Interviewer: The target is adenine methyltransferase: MPFPKKKYQIIYADPAWTFRTYSSKGQKRSAIRHYNTLSINDICNLPISDISDDNCTLFLWAIDTMLPEAFRVIEEWGFTYKTVGFTWVKQNINSDGYFTGMGYWTRCNPEQCLLATKGKPKRISKSVKQLVISKRQEHSKKPDIIRDNIVELCGDKTRIELFARQRVDGWDSWGDEI

The starting design is a 68-residue minibinder: QLNEYEISRRFERSAWQAYEEINKANPGKSKAERAAMFRAAVREIMARVGYPDDDEFVDDQVEDYFGR

Computed backbone of the complex, before any changes:
């Protein structure tokens, strides 16, 4: 799917954080489409500069075990990391507790949406909170309220969701699942 | 050679799918009966993705999807 021929002041992305290596013996049975299983190098090489305005805010979902890779993606996309924009704390689907996931050290819960900038984008609202607490949904879907929080924080700017799973009013969308 | 992230992602997708399939295929069974089916599915998925057997993890998944 080609990128739109348009510049965006807000980029929101939830990449598939997988690294796959082809072995000469193992990979011939994989029919996995390239951008469904993009390597970190492939993600880094996406031509984000073609769609980012000179003043642009990036919101990038990261996985704790791949946080170094997320910082590399931010840098390769031409952005400067500023802070964690949102921390999503997951609640159980059908009970009152907090989700307790997998982990080889601590048992995981939150997901981080990193905030990075290019140029000098400006904050509009000073009242947007980092913490988002909500129930888990199907297929690790991120909370829909994040898009509204981004718009409140940054204002009604040109905006695109990368790796989108749905089309949402006010957002352009790019991804192979739409 | 799956890393921790890929194991977790595959588990969560499979668990959600099992939850939906169990509920759709067994509308006449009690919540407790469907939860027992889900518990078995969780163990099977854990083995398939290579996550170590862990009764506390299984209990947490059943509580997450079906309650106590």
């Amino acid at each position: 799917m080609p990128f739109p021929k348009k510049k965006y002041q807000i980029i929101y992305a939830d990449p598939a954080w997988t690294f796959r290596t082809y072995s000469s013996k193992g990979q011939k049975r994989s029919a996995i489409r390239h951008y469904n299983t993009l390597s970190i190098n492939d993600i880094c090489n996406l031509p984000i500069s073609d769609i980012s305005d000179d003043n642009c805010t990036l919101f990038l979902w990261a996985i704790d075990t791949m946080l170094p890779e997320a910082f590399r993606v931010i840098e390769e996309w031409g952005f400067t990391y500023k802070t964690v924009g949102f921390t999503w704390v997951k609640q159980n689907i059908n009970s009152d507790g907090y989700f307790t996931g997998m982990g080889y050290w601590t048992r995981c819960n939150p997901e981080q949406c990193l905030l990075a900038t290019k140029g000098k984008p400006k904050r509009i609202s000073k009242s947007v909170k980092q913490l988002v607490i909500s129930k888990r949904q199907e297929h690790s879907k991120k909370p829909d309220i994040i898009r509204d929080n981004i718009v409140e924080l940054c204002g009604d700017k040109t905006r695109i969701e990368l790796f989108a799973r749905q089309r949402v009013d006010g957002w352009d969308s790019w991804g192979d699942e739409i | 050679q799956l890393n921790e992230y890929e194991i977790s992602r595959r588990f969560e997708r499979s668990a959600w799918q099992a939850y939906e399939e169990i509920n759709k295929a067994n509308p006449g069974k009690s919540k407790a009966e469907r939860a027992a089916m889900f518990r078995a599915a969780v163990r099977e998925i854990m083995a398939r993705v290579g996550y170590p057997d862990d009764d506390e993890f299984v209990d947490d998944q059943v509580e997450d999807y079906f309650g106590r």

Where does it sit?

Designer: Its first helix lies against target Trp17, Met102, Tyr104 and Ser140, while its third meets target Asn92 to Ser95, Arg107 and Arg136. Every structure and binding outcome here is computed, not measured.

Interviewer: What happens with Ser8→Asp, Asp60→Ile, Tyr65→Phe and Phe66→Leu in the binder?

Designer: Asp60 pairs with target Arg107, Tyr65 contacts target Ile93 and Asn94, and the others only graze the surface. The variant is a large predicted loss. Ile60 reaches target Thr100 and Phe65 keeps the old contacts, but binder Ile7 and Phe11 leave target Met102, perhaps disturbed by the nearby charge of Asp8.

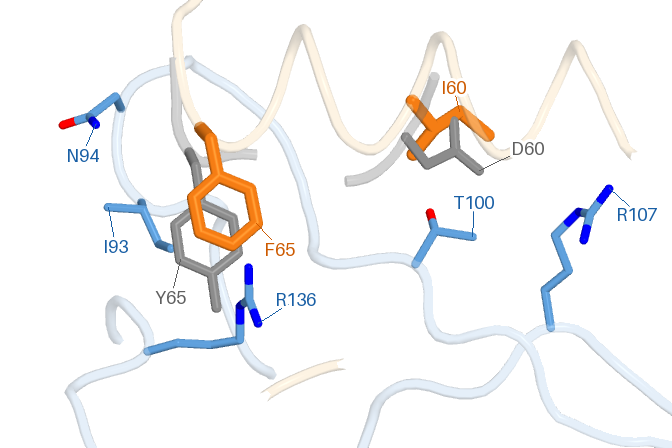
Tyr65→Phe and Asp60→Ile, old side chains gray and new orange, with target Ile93, Asn94, Thr100 and Arg107 in blue. Dashes in these pictures mark polar contacts in a single prediction; the text goes by what most predictions agree on, which may be fewer bonds.

Interviewer: And Asp60→Tyr alone?

Designer: This removes the third-helix aspartate's salt bridge to target Arg107. It is computed to be favorable and becomes the running best. The ring rests on target Thr100 and Arg107, while binder Asp54 and Glu56 take over the charge pairing, so the design probably gains packing without leaving the arginine unpaired.

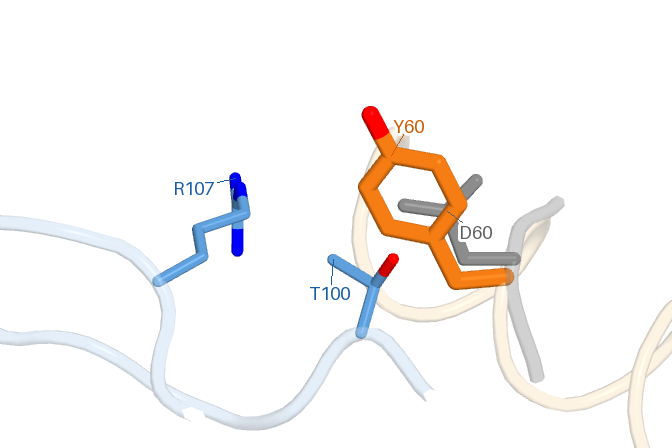
Asp60→Tyr beside target Thr100 and Arg107.

Interviewer: What about Glu6→Gln, Ile7→Val, Phe11→Ile and Phe57→His?

Designer: Glu6 brushes target Trp17 and Thr18; the others surround target Met102. This comes out behind in the prediction. Ile11 and His57 keep their partners, but Val7 loses contact. Smaller or more polar side chains may cover the methionine less well.

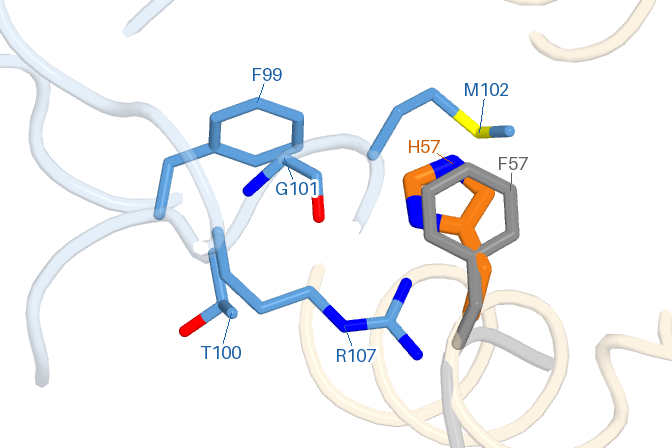
Phe57→His near target Gly101 and Met102.

Interviewer: Glu6→Gln with Tyr19→Trp?

Designer: Glu6 is peripheral, and Tyr19 hydrogen-bonds to target Asn94. The prediction is essentially unchanged, so neither is kept. Gln6 gains a hydrogen bond to the backbone of target Thr18 while Trp19 loses the one to Asn94, possibly an even trade.

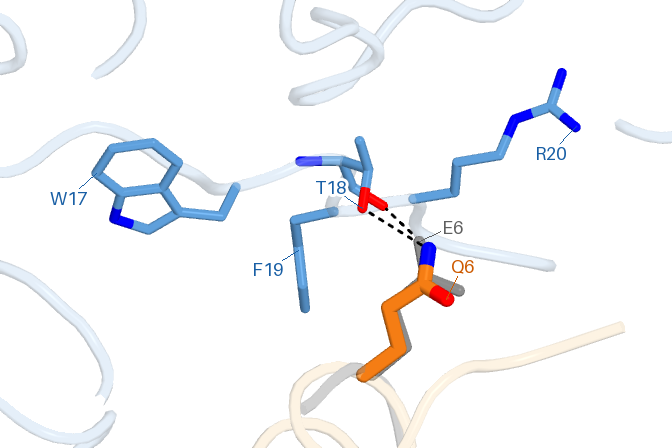
Glu6→Gln beside target Trp17 and Thr18.

Interviewer: How about Tyr5→Trp, Ile7→Leu, Arg10→Glu and Tyr60→Glu?

Designer: Tyr5 lies against target Trp17 and Ile63, Ile7 against Met102, and Tyr60 against Thr100 and Arg107; Arg10 has no stable partner. The variant is less likely to bind, by the model. The binder shifts, Trp5 exchanges target Trp17 for Phe19, and Glu60 pairs with target Arg107, apparently displacing binder Asp54 and Glu56.

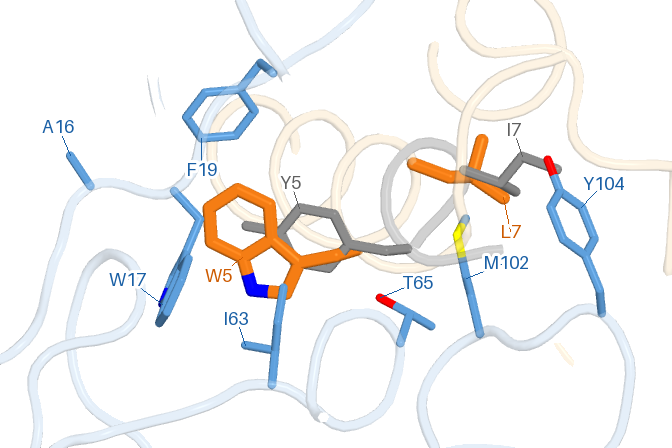
Tyr5→Trp and Ile7→Leu among target Trp17, Phe19, Ile63, Met102 and Tyr104.

Interviewer: Leu2→Gln, Phe11→Tyr, Asp54→Glu and Asp64→Val?

Designer: Leu2 grazes target Arg20, Phe11 touches Met102, and Asp54 pairs with Arg107. Asp64 bonds to target Arg136 and the backbone of Ile93 and Asn94. The predicted loss is large, and no reliable placement emerges. Valine cannot replace aspartate's polar side-chain contacts, a plausible cause, though not an isolated one.

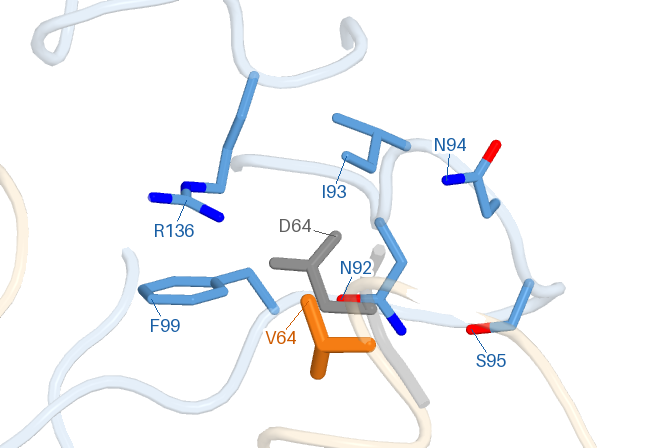
Asp64→Val with target Ile93, Asn94 and Arg136.

Interviewer: What do Arg9→Glu and Phe11→Met do?

Designer: Arg9 skims target Ala16 and Trp17, and Phe11 covers Met102. The prediction stays about level, and the running best stands. Met11 preserves the packing. Glu9 hydrogen-bonds to target His139, perhaps offsetting binder Glu12's lost bond to target Ser140.

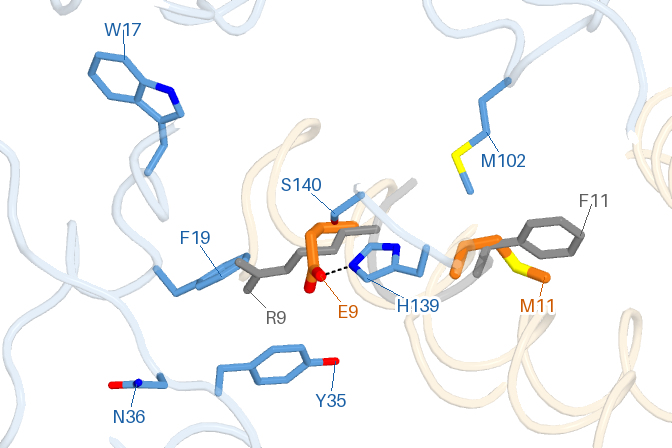
Arg9→Glu and Phe11→Met near target Phe19, Met102 and His139.

Interviewer: And Arg13→Asp, Trp16→Tyr, Tyr19→Trp and Arg48→Glu?

Designer: Arg13 brushes target His139, Trp16 lies across Ile93, Gln137 and Glu138, and Tyr19 bonds to Asn94; binder Arg48 has no steady partner. This is a predicted gain, and all are carried forward. In a shifted pose, Asp13 hydrogen-bonds to target Tyr35, Tyr16 and Trp19 cover target Ile93 and Asn94, and Glu48 approaches target Lys28 and Arg29. Acids may suit this basic surface better, but no single substitution can be credited.

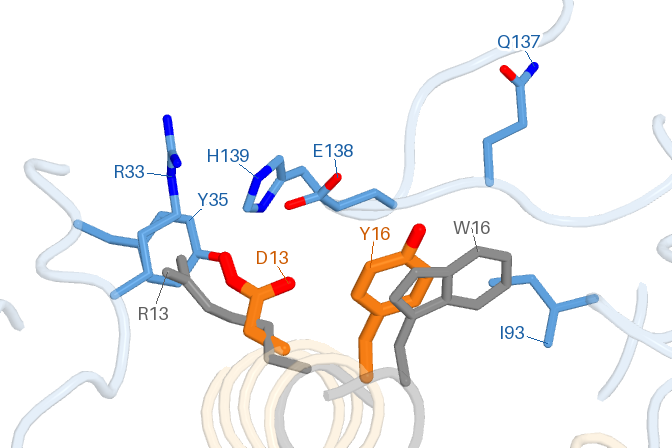
Trp16→Tyr and Arg13→Asp with target Tyr35, Ile93, Glu138 and His139.

Interviewer: Gln17→Val, Glu48→Gln, Tyr51→Phe and Gly67→Gln?

Designer: Gln17 touches target Ala31, while Glu48 and Gly67 make glancing contacts. Tyr51, in a loop, meets target Met102 and Tyr104 and bonds to the Gly103 backbone. The set is computed to be unfavorable. Gln67 reaches target Ser95, but Val17 and Gln48 disengage, and Phe51 retains only Met102, suggesting that the missing hydroxyl contributes.

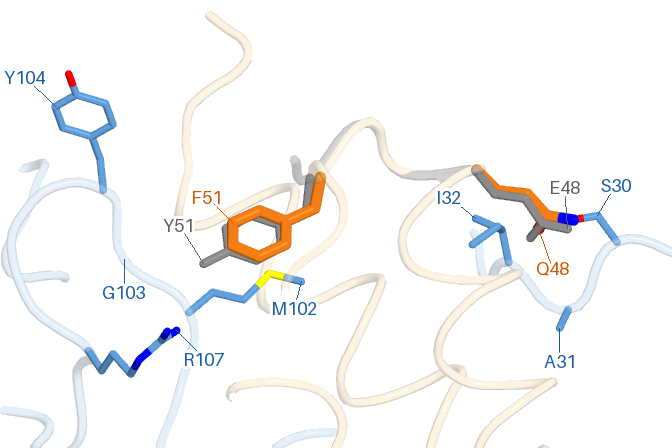
Tyr51→Phe and Glu48→Gln with target Ile32, Met102, Gly103 and Tyr104.

Interviewer: What about Glu4→Gln and Ala18→Leu?

Designer: Glu4 rests on target Tyr104, and Ala18 on target Arg29. The pair comes out far behind in the prediction. Gln4 keeps its contact, but the binder moves, Leu18 finds no partner, and binder Tyr51 leaves Tyr104. Leucine may be too bulky there.

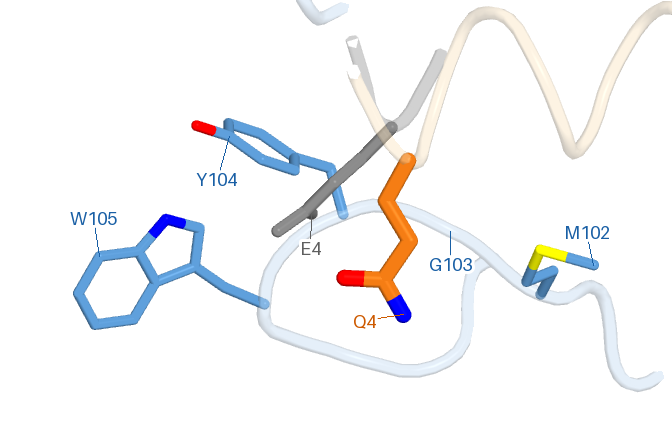
Glu4→Gln near target Tyr104, with the old binder overlaid on the new pose.

Interviewer: Tyr16→Phe and Tyr65→Val?

Designer: Both tyrosines lean on target Ile93, from different helices. The result is a predicted loss. Phe16 keeps its contacts, whereas Val65 holds the backbone bond to target Asn94 but loses Ile93, probably being too short. Packing around target Met102 also thins.

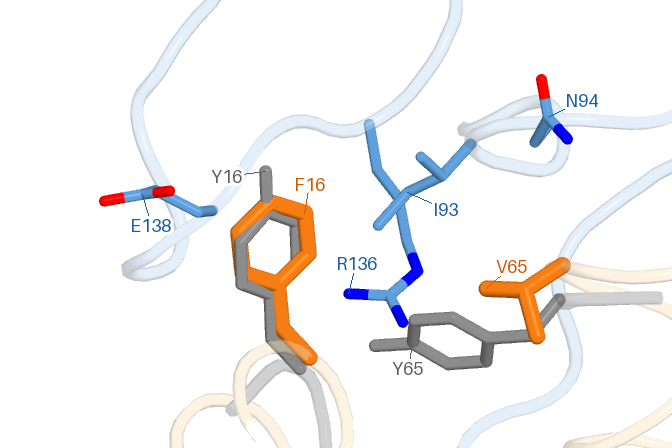
Tyr16→Phe and Tyr65→Val beside target Ile93, Asn94 and Glu138.

Interviewer: And Met37→Ile?

Designer: Met37, in the second helix, has no lasting target contact. The variant is about as likely to bind, by the model, and is not kept. Isoleucine finds no partner either, which presumably explains it.

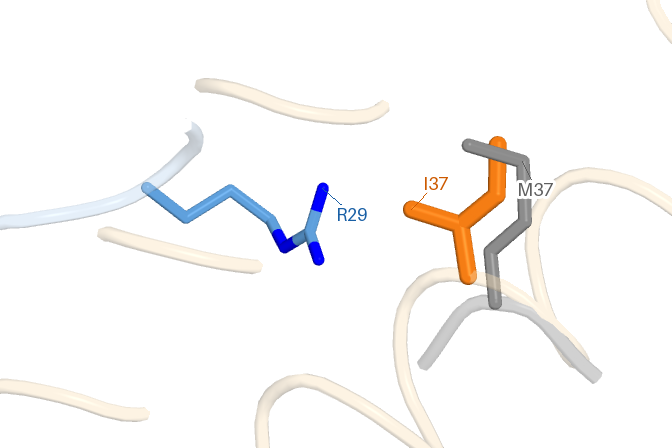
Met37→Ile with target Arg29.

Interviewer: How do Ile7→Gln and Ser14→Glu fare?

Designer: Ile7 touches target Met102, and Ser14 touches target Ile32. The pair comes out ahead in the prediction and becomes the running best. Gln7 hydrogen-bonds to target Tyr104, Glu14 forms a salt bridge with target Arg29, and binder Tyr5 settles against target Trp17 and Met66. Matched polar partners seem to outweigh the lost packing.

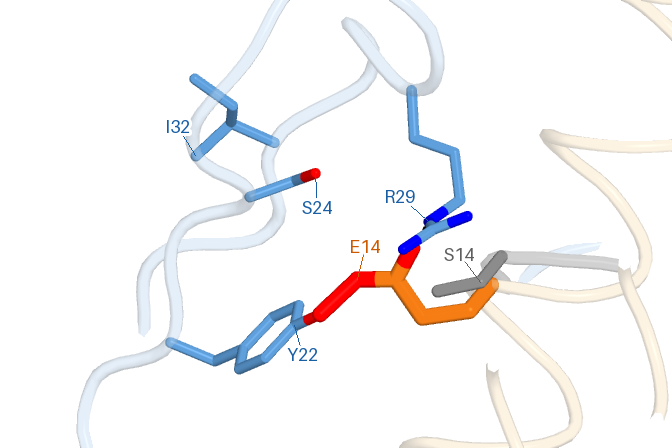
Ser14→Glu near target Arg29 and Ile32.

Interviewer: Tyr5→His, Asp13→Ser, Glu14→Pro and Val49→Thr?

Designer: Tyr5 nestles among target Ala16, Trp17, Ile63 and Met66. Asp13 now bonds to target His139, Glu14 pairs with Arg29, and Val49 has no steady contact. This is computed to be strongly unfavorable. The pose shifts; Ser13 keeps His139, but His5 retains only Ile63 of the old pocket. Pro14 loses the salt bridge and may distort the helix.

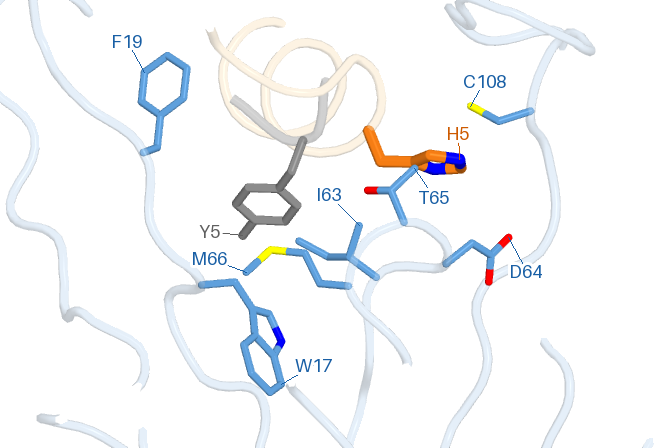
Tyr5→His among target Trp17, Ile63, Met66 and Cys108.

Interviewer: What about Asp13→Arg and Tyr60→Asp?

Designer: Asp13 bonds to target His139, and Tyr60 covers target Thr100. Restoring the starting residues makes binding less likely, by the model. Arg13 lies against target Tyr35 and His139, and Asp60 pairs with Arg107. However, binder Glu14 and Glu48 lose their salt bridges to target Arg29, which may be part of the cost.

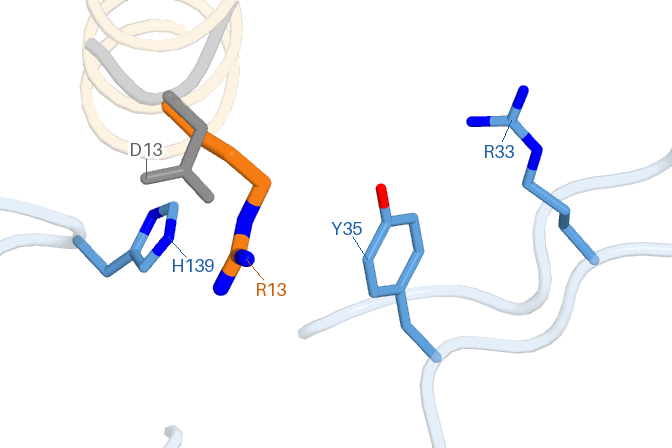
Asp13→Arg beside target Tyr35 and His139.

Interviewer: And Glu20→Tyr, Phe57→His, Asp64→His and Tyr65→Ser?

Designer: Glu20 sits near the like-charged target Glu138, Phe57 covers target Gly101 and Met102, and Asp64 and Tyr65 hold the target loop around Ile93. The predicted loss is large. Without a dependable pose, new contacts cannot be read, though losing the hold on that loop is a reasonable guess.

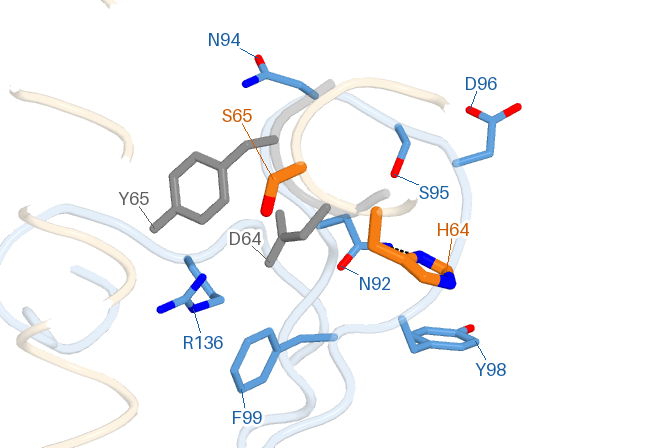
Asp64→His and Tyr65→Ser with target Asn92, Asn94, Ser95 and Arg136.

Interviewer: Which design is best overall?

Designer: The one carrying Ile7→Gln, Arg13→Asp, Ser14→Glu, Trp16→Tyr, Tyr19→Trp, Arg48→Glu and Asp60→Tyr. It comes out far ahead of the start in the prediction, with a confidently modelled interface.

Its sequence is: QLNEYEQSRRFEDEAYQAWEEINKANPGKSKAERAAMFRAAVREIMAEVGYPDDDEFVDYQVEDYFGR

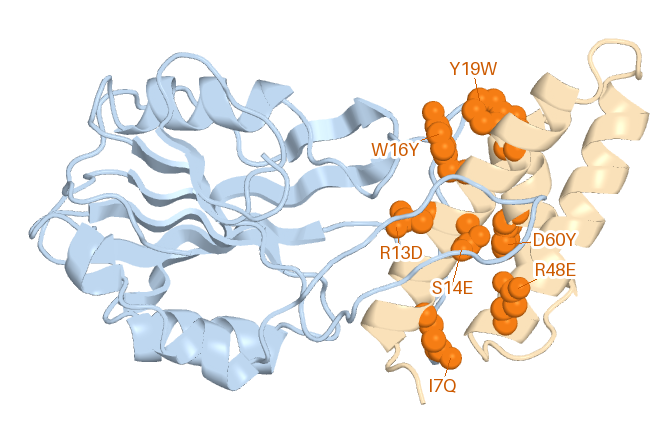
The final complex, target pale blue and binder pale orange, with side chains that differ from the start as orange spheres.

Interviewer: So what does this target want from a binder?

Designer: The predictions favor acids facing its arginines: binder Glu14, Glu44 and Glu48 at target Arg29, binder Asp54 and Glu56 at target Arg107, and binder Asp64 at target Arg136. They also favor aromatic packing, with Tyr5 by target Trp17, Tyr16 and Tyr65 on target Ile93, Tyr51 and Phe57 on target Met102, and Tyr60 on target Thr100. Polar Gln7 and Asp13 add hydrogen bonds to target Tyr104 and His139.

Most substitutions come in groups, so individual warnings are tentative. Still, the predictions argue against proline within the binder's first helix, bulk at position 18, an acid at 60, small side chains at 65, and replacing Asp64.